Q: The target is a putative iron-sulfur protein from Pyrobaculum, possibly just one domain of it.

Target: MYRVEVLWHRCRGCPHCEEATPLFKVVETSQGPKAVVRGAKAAVVGSEELYEVLKAQNRCPSGGIVIKPLRPWIIEP

Starting minibinder: SSFSEKAEIVADMVIHLFKRHGLDVTEIERRIRQLVRNAQNGGRSDQRRFIREIIRILRKHPSPEFREAVQIVERIFRRQ

Structure prediction before any mutation:
Amino acid sequence: MYRVEVLWHRCRGCPHCEEATPLFKVVETSQGPKAVVRGAKAAVVGSEELYEVLKAQNRCPSGGIVIKPLRPWIIEP
Amino acid sequence: SSFSEKAEIVADMVIHLFKRHGLDVTEIERRIRQLVRNAQNGGRSDQRRFIREIIRILRKHPSPEFREAVQIVERIFRRQ
């Protein structure tokens, strides 16, 4: 599982992410157009969605999409 | 994000692309996960081998999705 975030301070409101995949949309906000993922600034996705997310991230000119693996609950020494 | 994180993300993407295209993933998943382990436990030469081998695997399949996947991998590991 992966956590995907849109960094609005970097996002320029470009259409590239929503053109890459329906997981992203560009919406109007008080700060101008900004991308959302599944209707929010952040979402959890599975491995089956990674290609689509990475495609959107790759097409983003400002580095506004970040991905982090969700860590297991068990902490090993 | 670290090389280890990027390698994990890229590996899962590649394995899913094989599944989505109906390709046999048994051997390729084993090979990719070994490449990840080697890069996580090794040095720069193991990391370079990971990148090279992933790109080689992707380039064997001439679809537009696999070509874009190569670009994604190159960008993820590109020096700044």

Where do they meet?

A: The binder's first and fourth helices lie against the target's helical stretch from Ser47 to Asn58, with target Tyr2, Ile67, Lys68, Pro69 and Arg71 nearby. All structures and binding outcomes here are computed, not measured.

Q: The first candidate has tryptophan in place of Ile9, isoleucine in place of Asp12 and leucine in place of His16. What do those binder residues touch, and what happens?

A: Ile9 nestles among target Tyr2, Leu50, Leu54, Ile67 and Pro69. Asp12 hydrogen-bonds to target Tyr2 and Ser47, and His16 rests against Ser47 and Glu48. The candidate is predicted to bind much more weakly. Position 9 loses Tyr2 and Pro69, position 12 its hydrogen bonds, and position 16 Ser47. Any of these could matter.

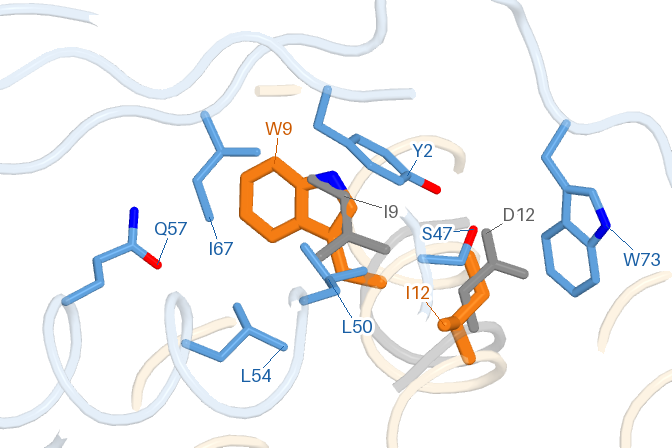
Tryptophan in place of Ile9 and isoleucine in place of Asp12 near target Tyr2, Ser47 and Leu50, with old side chains gray, new ones orange and target residues blue. These views use one predicted model apiece and draw its polar contacts as dashes; the text counts only contacts that most of the models share.

Q: What about phenylalanine in place of Leu17, isoleucine in place of Arg20 and lysine in place of Glu68?

A: Leu17 touches target Tyr51, Arg20 pairs with target Glu52, and Glu68 lies against target Lys55 while pairing with Arg59. Together the replacements are predicted to be very harmful. Phe17 keeps Tyr51, but both salt bridges disappear, which may contribute. The starting sequence remains the working design.

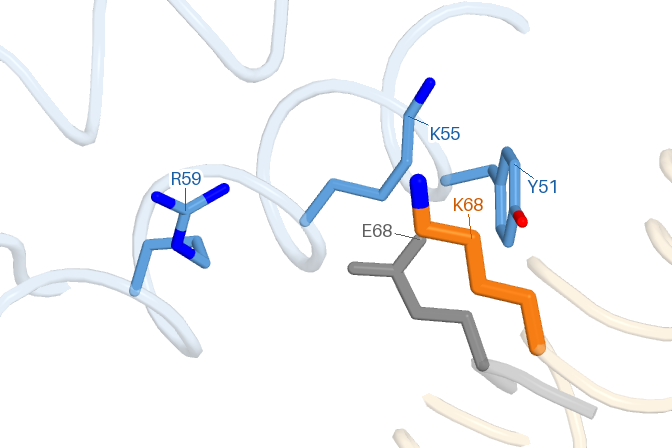
Lysine in place of Glu68, with target Tyr51, Lys55 and Arg59.

Q: And glutamate in place of Gln71, which only grazes target Asn58?

A: It is predicted to be harmless, without being an improvement, and is not kept. Glutamate also just grazes Asn58, so this position seems peripheral.

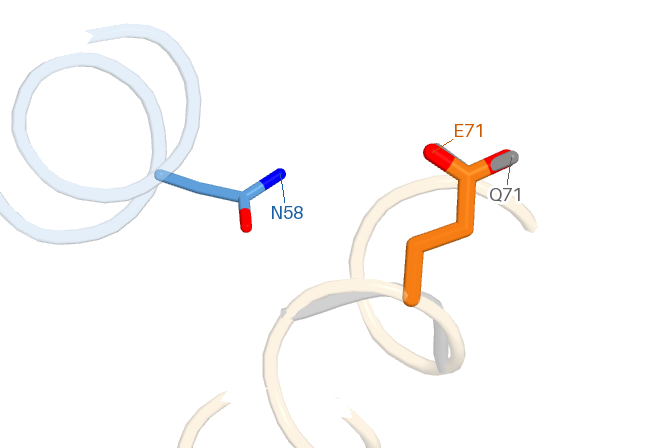
Glutamate in place of Gln71, beside target Asn58.

Q: How does arginine in place of Glu68 fare, given that glutamate's contacts with target Lys55 and Arg59?

A: This candidate is predicted to bind more tightly and becomes the working design. The salt bridge goes, but the binder's Arg68 lies along target Tyr51 and Lys55 and hydrogen-bonds to Tyr51. Its long side chain and flat guanidinium group may suit that surface.

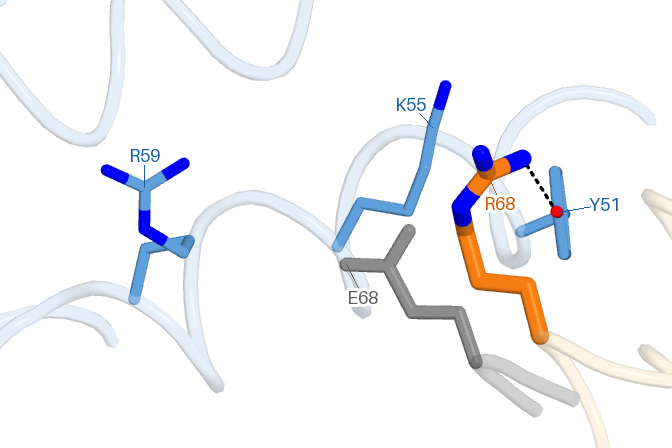
Arginine in place of Glu68, with target Tyr51, Lys55 and Arg59.

Q: In that design the binder's Arg20 only brushes target Tyr51. What does tyrosine in place of Arg20 do?

A: It is predicted to be harmful. Tyr20 finds no lasting partner, and binder Arg68 loses its hydrogen bond to target Tyr51. The contacts offer no firm explanation.

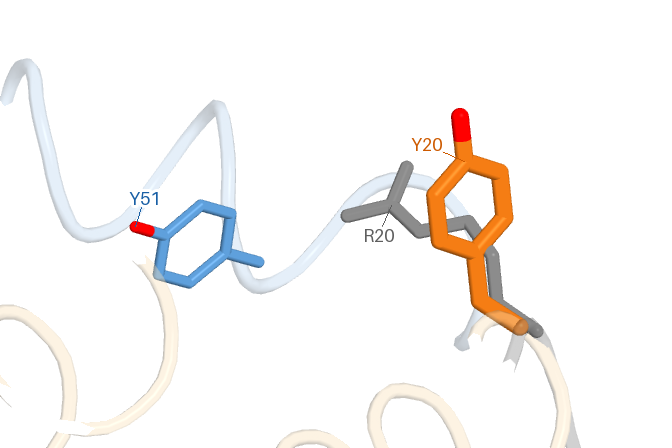
Tyrosine in place of Arg20, near target Tyr51.

Q: What about lysine in place of Glu5, which forms a salt bridge with target Lys68 and touches Pro69?

A: The candidate is predicted to bind much more weakly. Lysine keeps the Pro69 contact but loses the bridge, and a positive charge probably sits poorly near target Lys68 and Arg71.

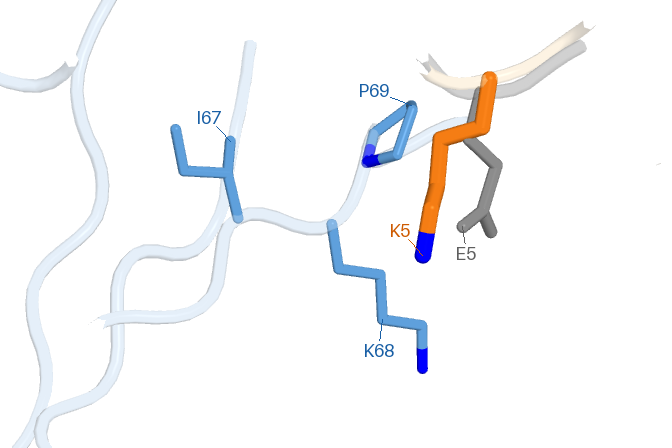
Lysine in place of Glu5, with target Ile67, Lys68 and Pro69.

Q: And glutamate in place of Asp12, which hydrogen-bonds to target Tyr2 and Ser47?

A: Predicted binding is about the same, and the working design stays. Glu12 only skims target Tyr2, Ser47 and Leu50, and binder Arg68 loses its bond to target Tyr51. These hydrogen bonds appear dispensable.

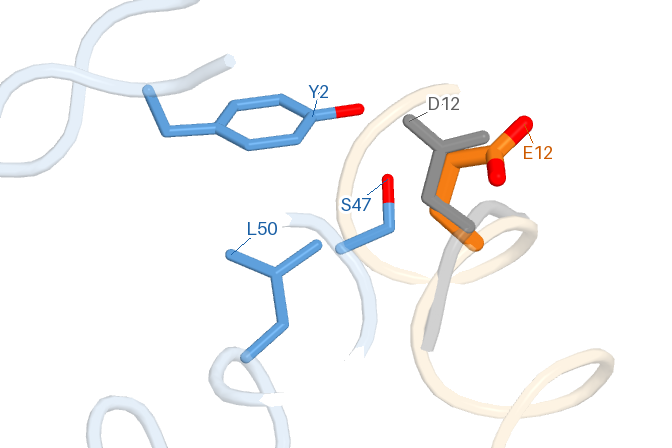
Glutamate in place of Asp12, with target Tyr2, Ser47 and Leu50.

Q: Suppose alanine goes in place of each of Glu8, Arg68 and Ile76.

A: Glu8 pairs with target Arg71, Arg68 engages target Tyr51 and Lys55, and Ile76 grazes target Leu54. The set is predicted to be harmless, though it is not carried forward. Ala68 still touches Tyr51, binder Ala8 and Val36 meet target Trp73, and Ile9 regains target Pro69. New packing may offset the lost polar contacts.

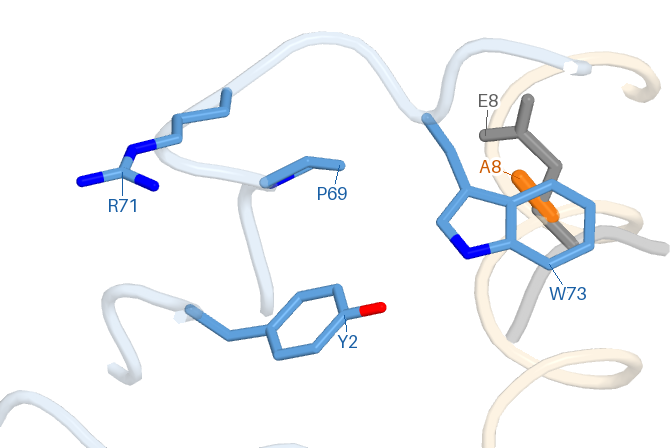
Alanine in place of Glu8, with target Tyr2, Pro69, Arg71 and Trp73.

Q: What does leucine in place of Ile9 do, where isoleucine contacts target Tyr2, Leu50, Leu54 and Ile67?

A: It is predicted to be very harmful. Leu9 misses Leu54, and binder Asp12 loses its bond to target Ser47. Leucine has the same size but branches farther from the backbone, so shape seems to matter in this hydrophobic patch.

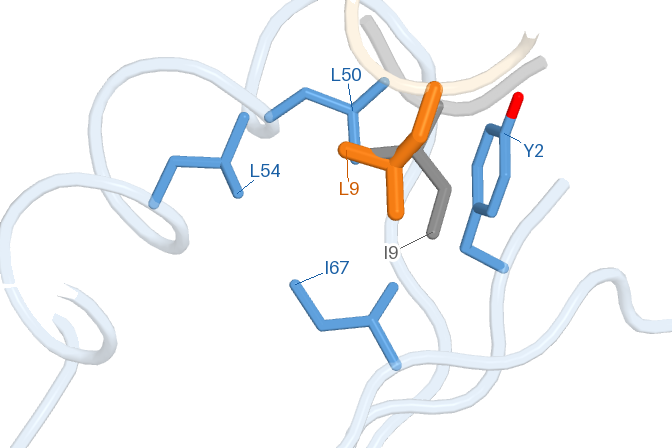
Leucine in place of Ile9, with target Tyr2, Leu50, Leu54 and Ile67.

Q: How about arginine in place of Glu5, glutamine in place of Asp12 and glycine in place of Glu65?

A: Glu5 pairs with target Lys68, Asp12 bonds to target Tyr2 and Ser47, and Glu65 meets target Tyr51 through packing and a backbone hydrogen bond. The candidate is predicted to bind more weakly. Gly65 keeps the backbone bond and several binder residues reach target Trp73, but position 12's bonds go, as do the salt bridges from positions 5 and 8. This fits a preference for acid at position 5 without isolating it.

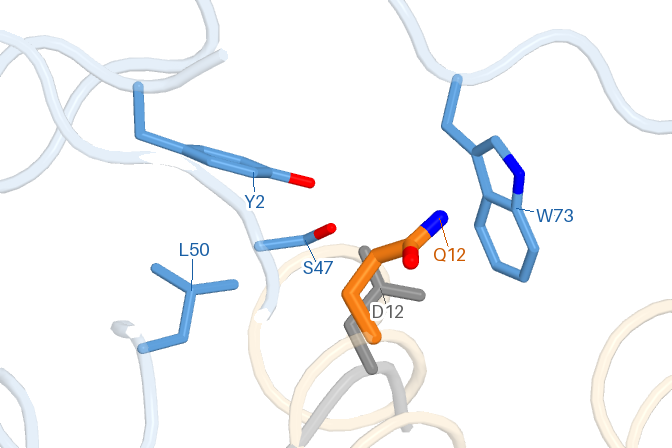
Glutamine in place of Asp12, with target Tyr2, Ser47, Leu50 and Trp73.

Q: And histidine in place of Glu5, the partner of target Lys68?

A: That is predicted to be harmful, though less so than lysine. His5 touches target Pro69 but forms no salt bridge. Since histidine is mostly neutral, simply losing the negative charge appears costly.

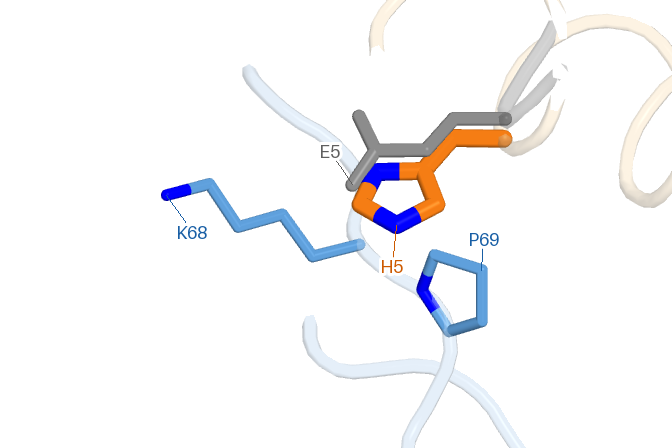
Histidine in place of Glu5, with target Lys68 and Pro69.

Q: What happens with only tryptophan in place of Ile9, amid target Tyr2, Leu50, Leu54 and Ile67?

A: The candidate is predicted to bind far more weakly. Trp9 misses Leu50, while binder His16 loses target Ser47 and binder Arg68 its bond to target Tyr51. The bulky ring probably disturbs how the helices sit.

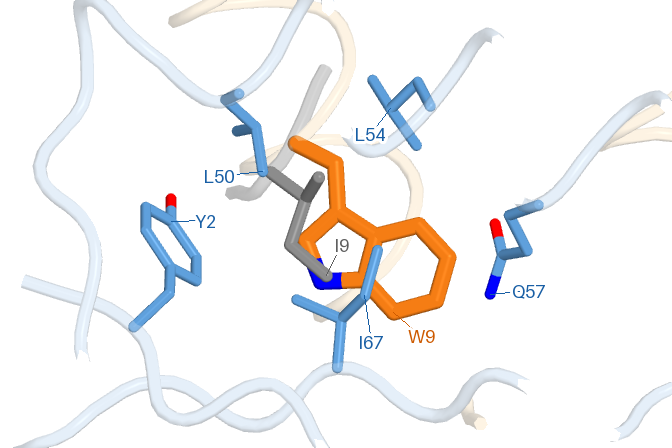
Tryptophan in place of Ile9, with target Tyr2, Leu50, Leu54 and Ile67.

Q: What about phenylalanine in place of Ala69, asparagine in place of Ile72 and leucine in place of Arg75?

A: Ala69 grazes target Tyr51, Ile72 spans target Tyr51, Leu54, Lys55 and Asn58, and Arg75 touches Asn58. The combination is predicted to be very harmful, and no reliable binding arrangement emerges. Crowding at position 69 or lost hydrophobic packing at 72 could be responsible.

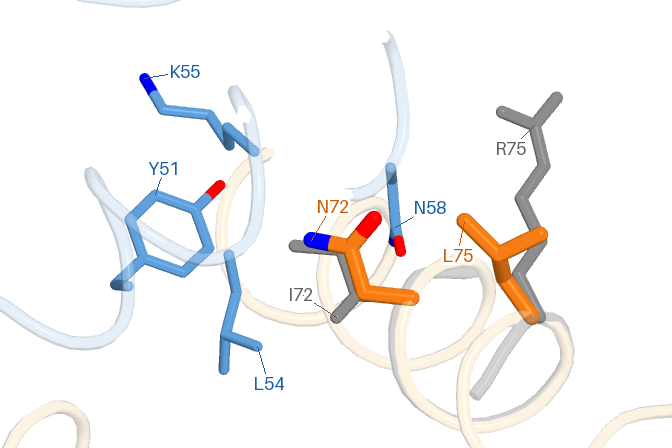
Asparagine in place of Ile72 and leucine in place of Arg75, overlaid on the working design's pose beside target Tyr51, Leu54, Lys55 and Asn58.

Q: And threonine in place of Glu8, leucine in place of Ala69 and valine in place of Ile76?

A: Glu8 pairs with target Arg71, while the other two lightly touch target Tyr51 and Leu54, respectively. This candidate is predicted to bind much more weakly, with no trustworthy placement on the target. Positions 8 and 76 tolerate alanine in another combination, so suspicion falls on enlarging Ala69, though that is not isolated.

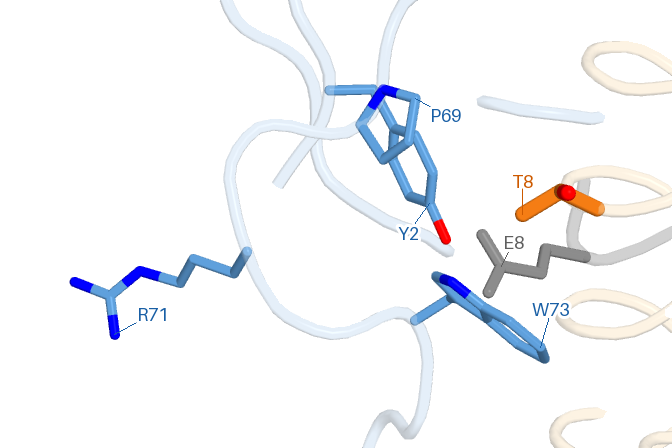
Threonine in place of Glu8, with target Tyr2, Pro69, Arg71 and Trp73.

Q: Suppose there is tryptophan in place of Ile9, alanine in place of Arg20 and leucine in place of Ile72.

A: Both isoleucines contact target Leu54 and its neighbors, and Arg20 brushes target Tyr51. The set is predicted to be very harmful, leaving the binder's placement uncertain. Trp9 alone could account for that, so little is learned about the other two.

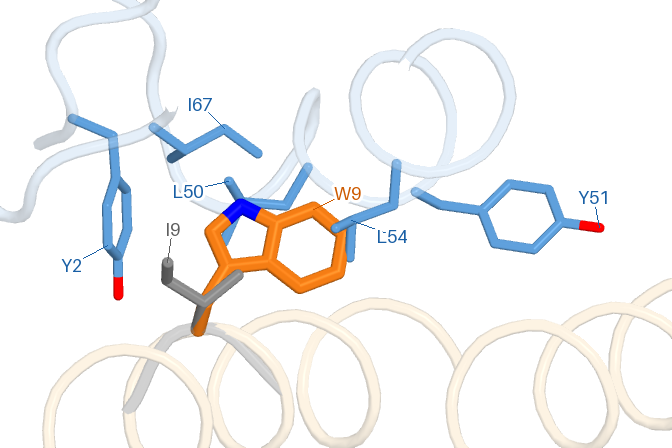
Tryptophan in place of Ile9, overlaid on the working design's pose beside target Tyr2, Leu50, Tyr51, Leu54 and Ile67.

Q: What about arginine in place of Ser4, aspartate in place of Glu5 and asparagine in place of Arg75?

A: Ser4 has no lasting contact, Glu5 meets target Lys68 and Pro69, and Arg75 touches target Asn58. Together they are predicted to be helpful, and all three enter the working design. Asp5 pairs with both Lys68 and Arg71 of the target, Asn75 hydrogen-bonds to Asn58, and Arg4 lies against target Arg71 despite their like charges. Binder Ile9 regains Pro69, while binder Arg68 loses its bond to target Tyr51. The new polar pairings plausibly help, but no single replacement can be credited.

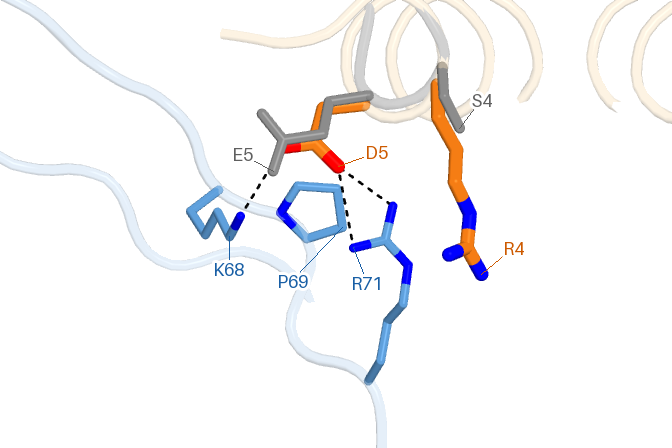
Aspartate in place of Glu5 and arginine in place of Ser4, with target Lys68, Pro69 and Arg71.

Q: From there, what about serine in place of Arg4, glutamate in place of Asp12 and aspartate in place of Asn38?

A: Arg4 touches target Arg71, Asp12 bonds to target Tyr2 and Ser47, and Asn38 has no steady partner. Predicted binding is essentially unchanged, and none is kept. Ser4 and Asp38 make no lasting contact, and Glu12 retains the Ser47 bond. Arg4 therefore seems unnecessary.

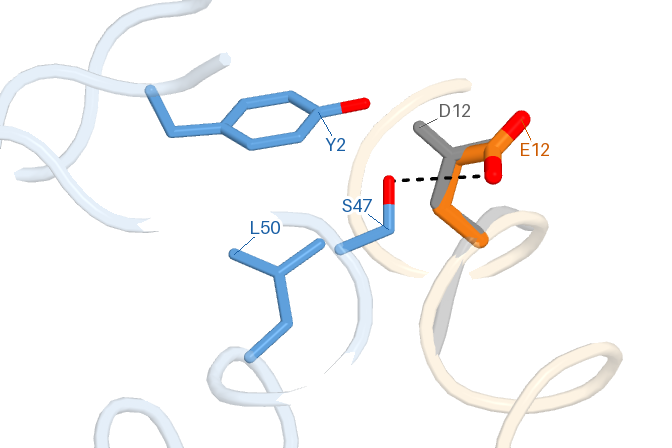
Glutamate in place of Asp12, with target Tyr2, Ser47 and Leu50.

Q: And aspartate in place of Glu65, glutamate in place of Arg68 and arginine in place of Gln71?

A: Glu65 holds target Tyr51, Arg68 lies against target Tyr51 and Lys55, and Gln71 has no lasting contact. The trio is predicted to be harmless but no better, so the working design stands. Asp65 adds a hydrogen bond to Tyr51, Glu68 keeps the packing and pairs with target Arg59, and the new arginine grazes target Asn58. Binder Arg20 also pairs with target Glu52. Position 68 apparently accepts either charge, depending on its neighbors.

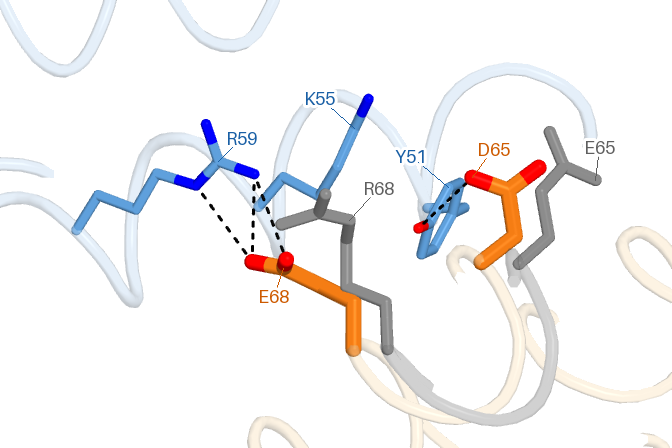
Glutamate in place of Arg68 and aspartate in place of Glu65, with target Tyr51, Lys55 and Arg59.

Q: Which design comes out best?

A: The one carrying Arg4, Asp5, Arg68 and Asn75. It is predicted to bind more tightly than the starting design, with a confidently modelled interface.

Final design: SSFRDKAEIVADMVIHLFKRHGLDVTEIERRIRQLVRNAQNGGRSDQRRFIREIIRILRKHPSPEFRRAVQIVENIFRRQ

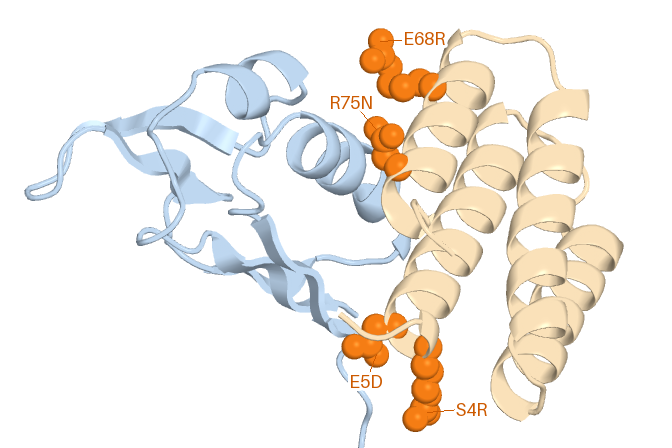
The whole final complex, with the target pale blue, the binder pale orange and the side chains that differ from the start as orange spheres.

Q: What does this target want from a binder?

A: The predictions favor isoleucine at binder position 9, fitted among target Tyr2, Leu50, Leu54, Ile67 and Pro69, and an acid at position 5 facing target Lys68 and Arg71. Binder Met13, Leu17 and Ile72 cover the surface around target Tyr51 and Leu54, though none is varied alone.

At the edges, they favor arginine at 68 in the starting context, and asparagine at 75 as part of a combination. Either acid serves at 12, and positions 4 and 71 look forgiving.

They argue against leucine or tryptophan at 9, lysine, histidine and probably arginine at 5, tyrosine at 20 and, less certainly, large side chains at 69.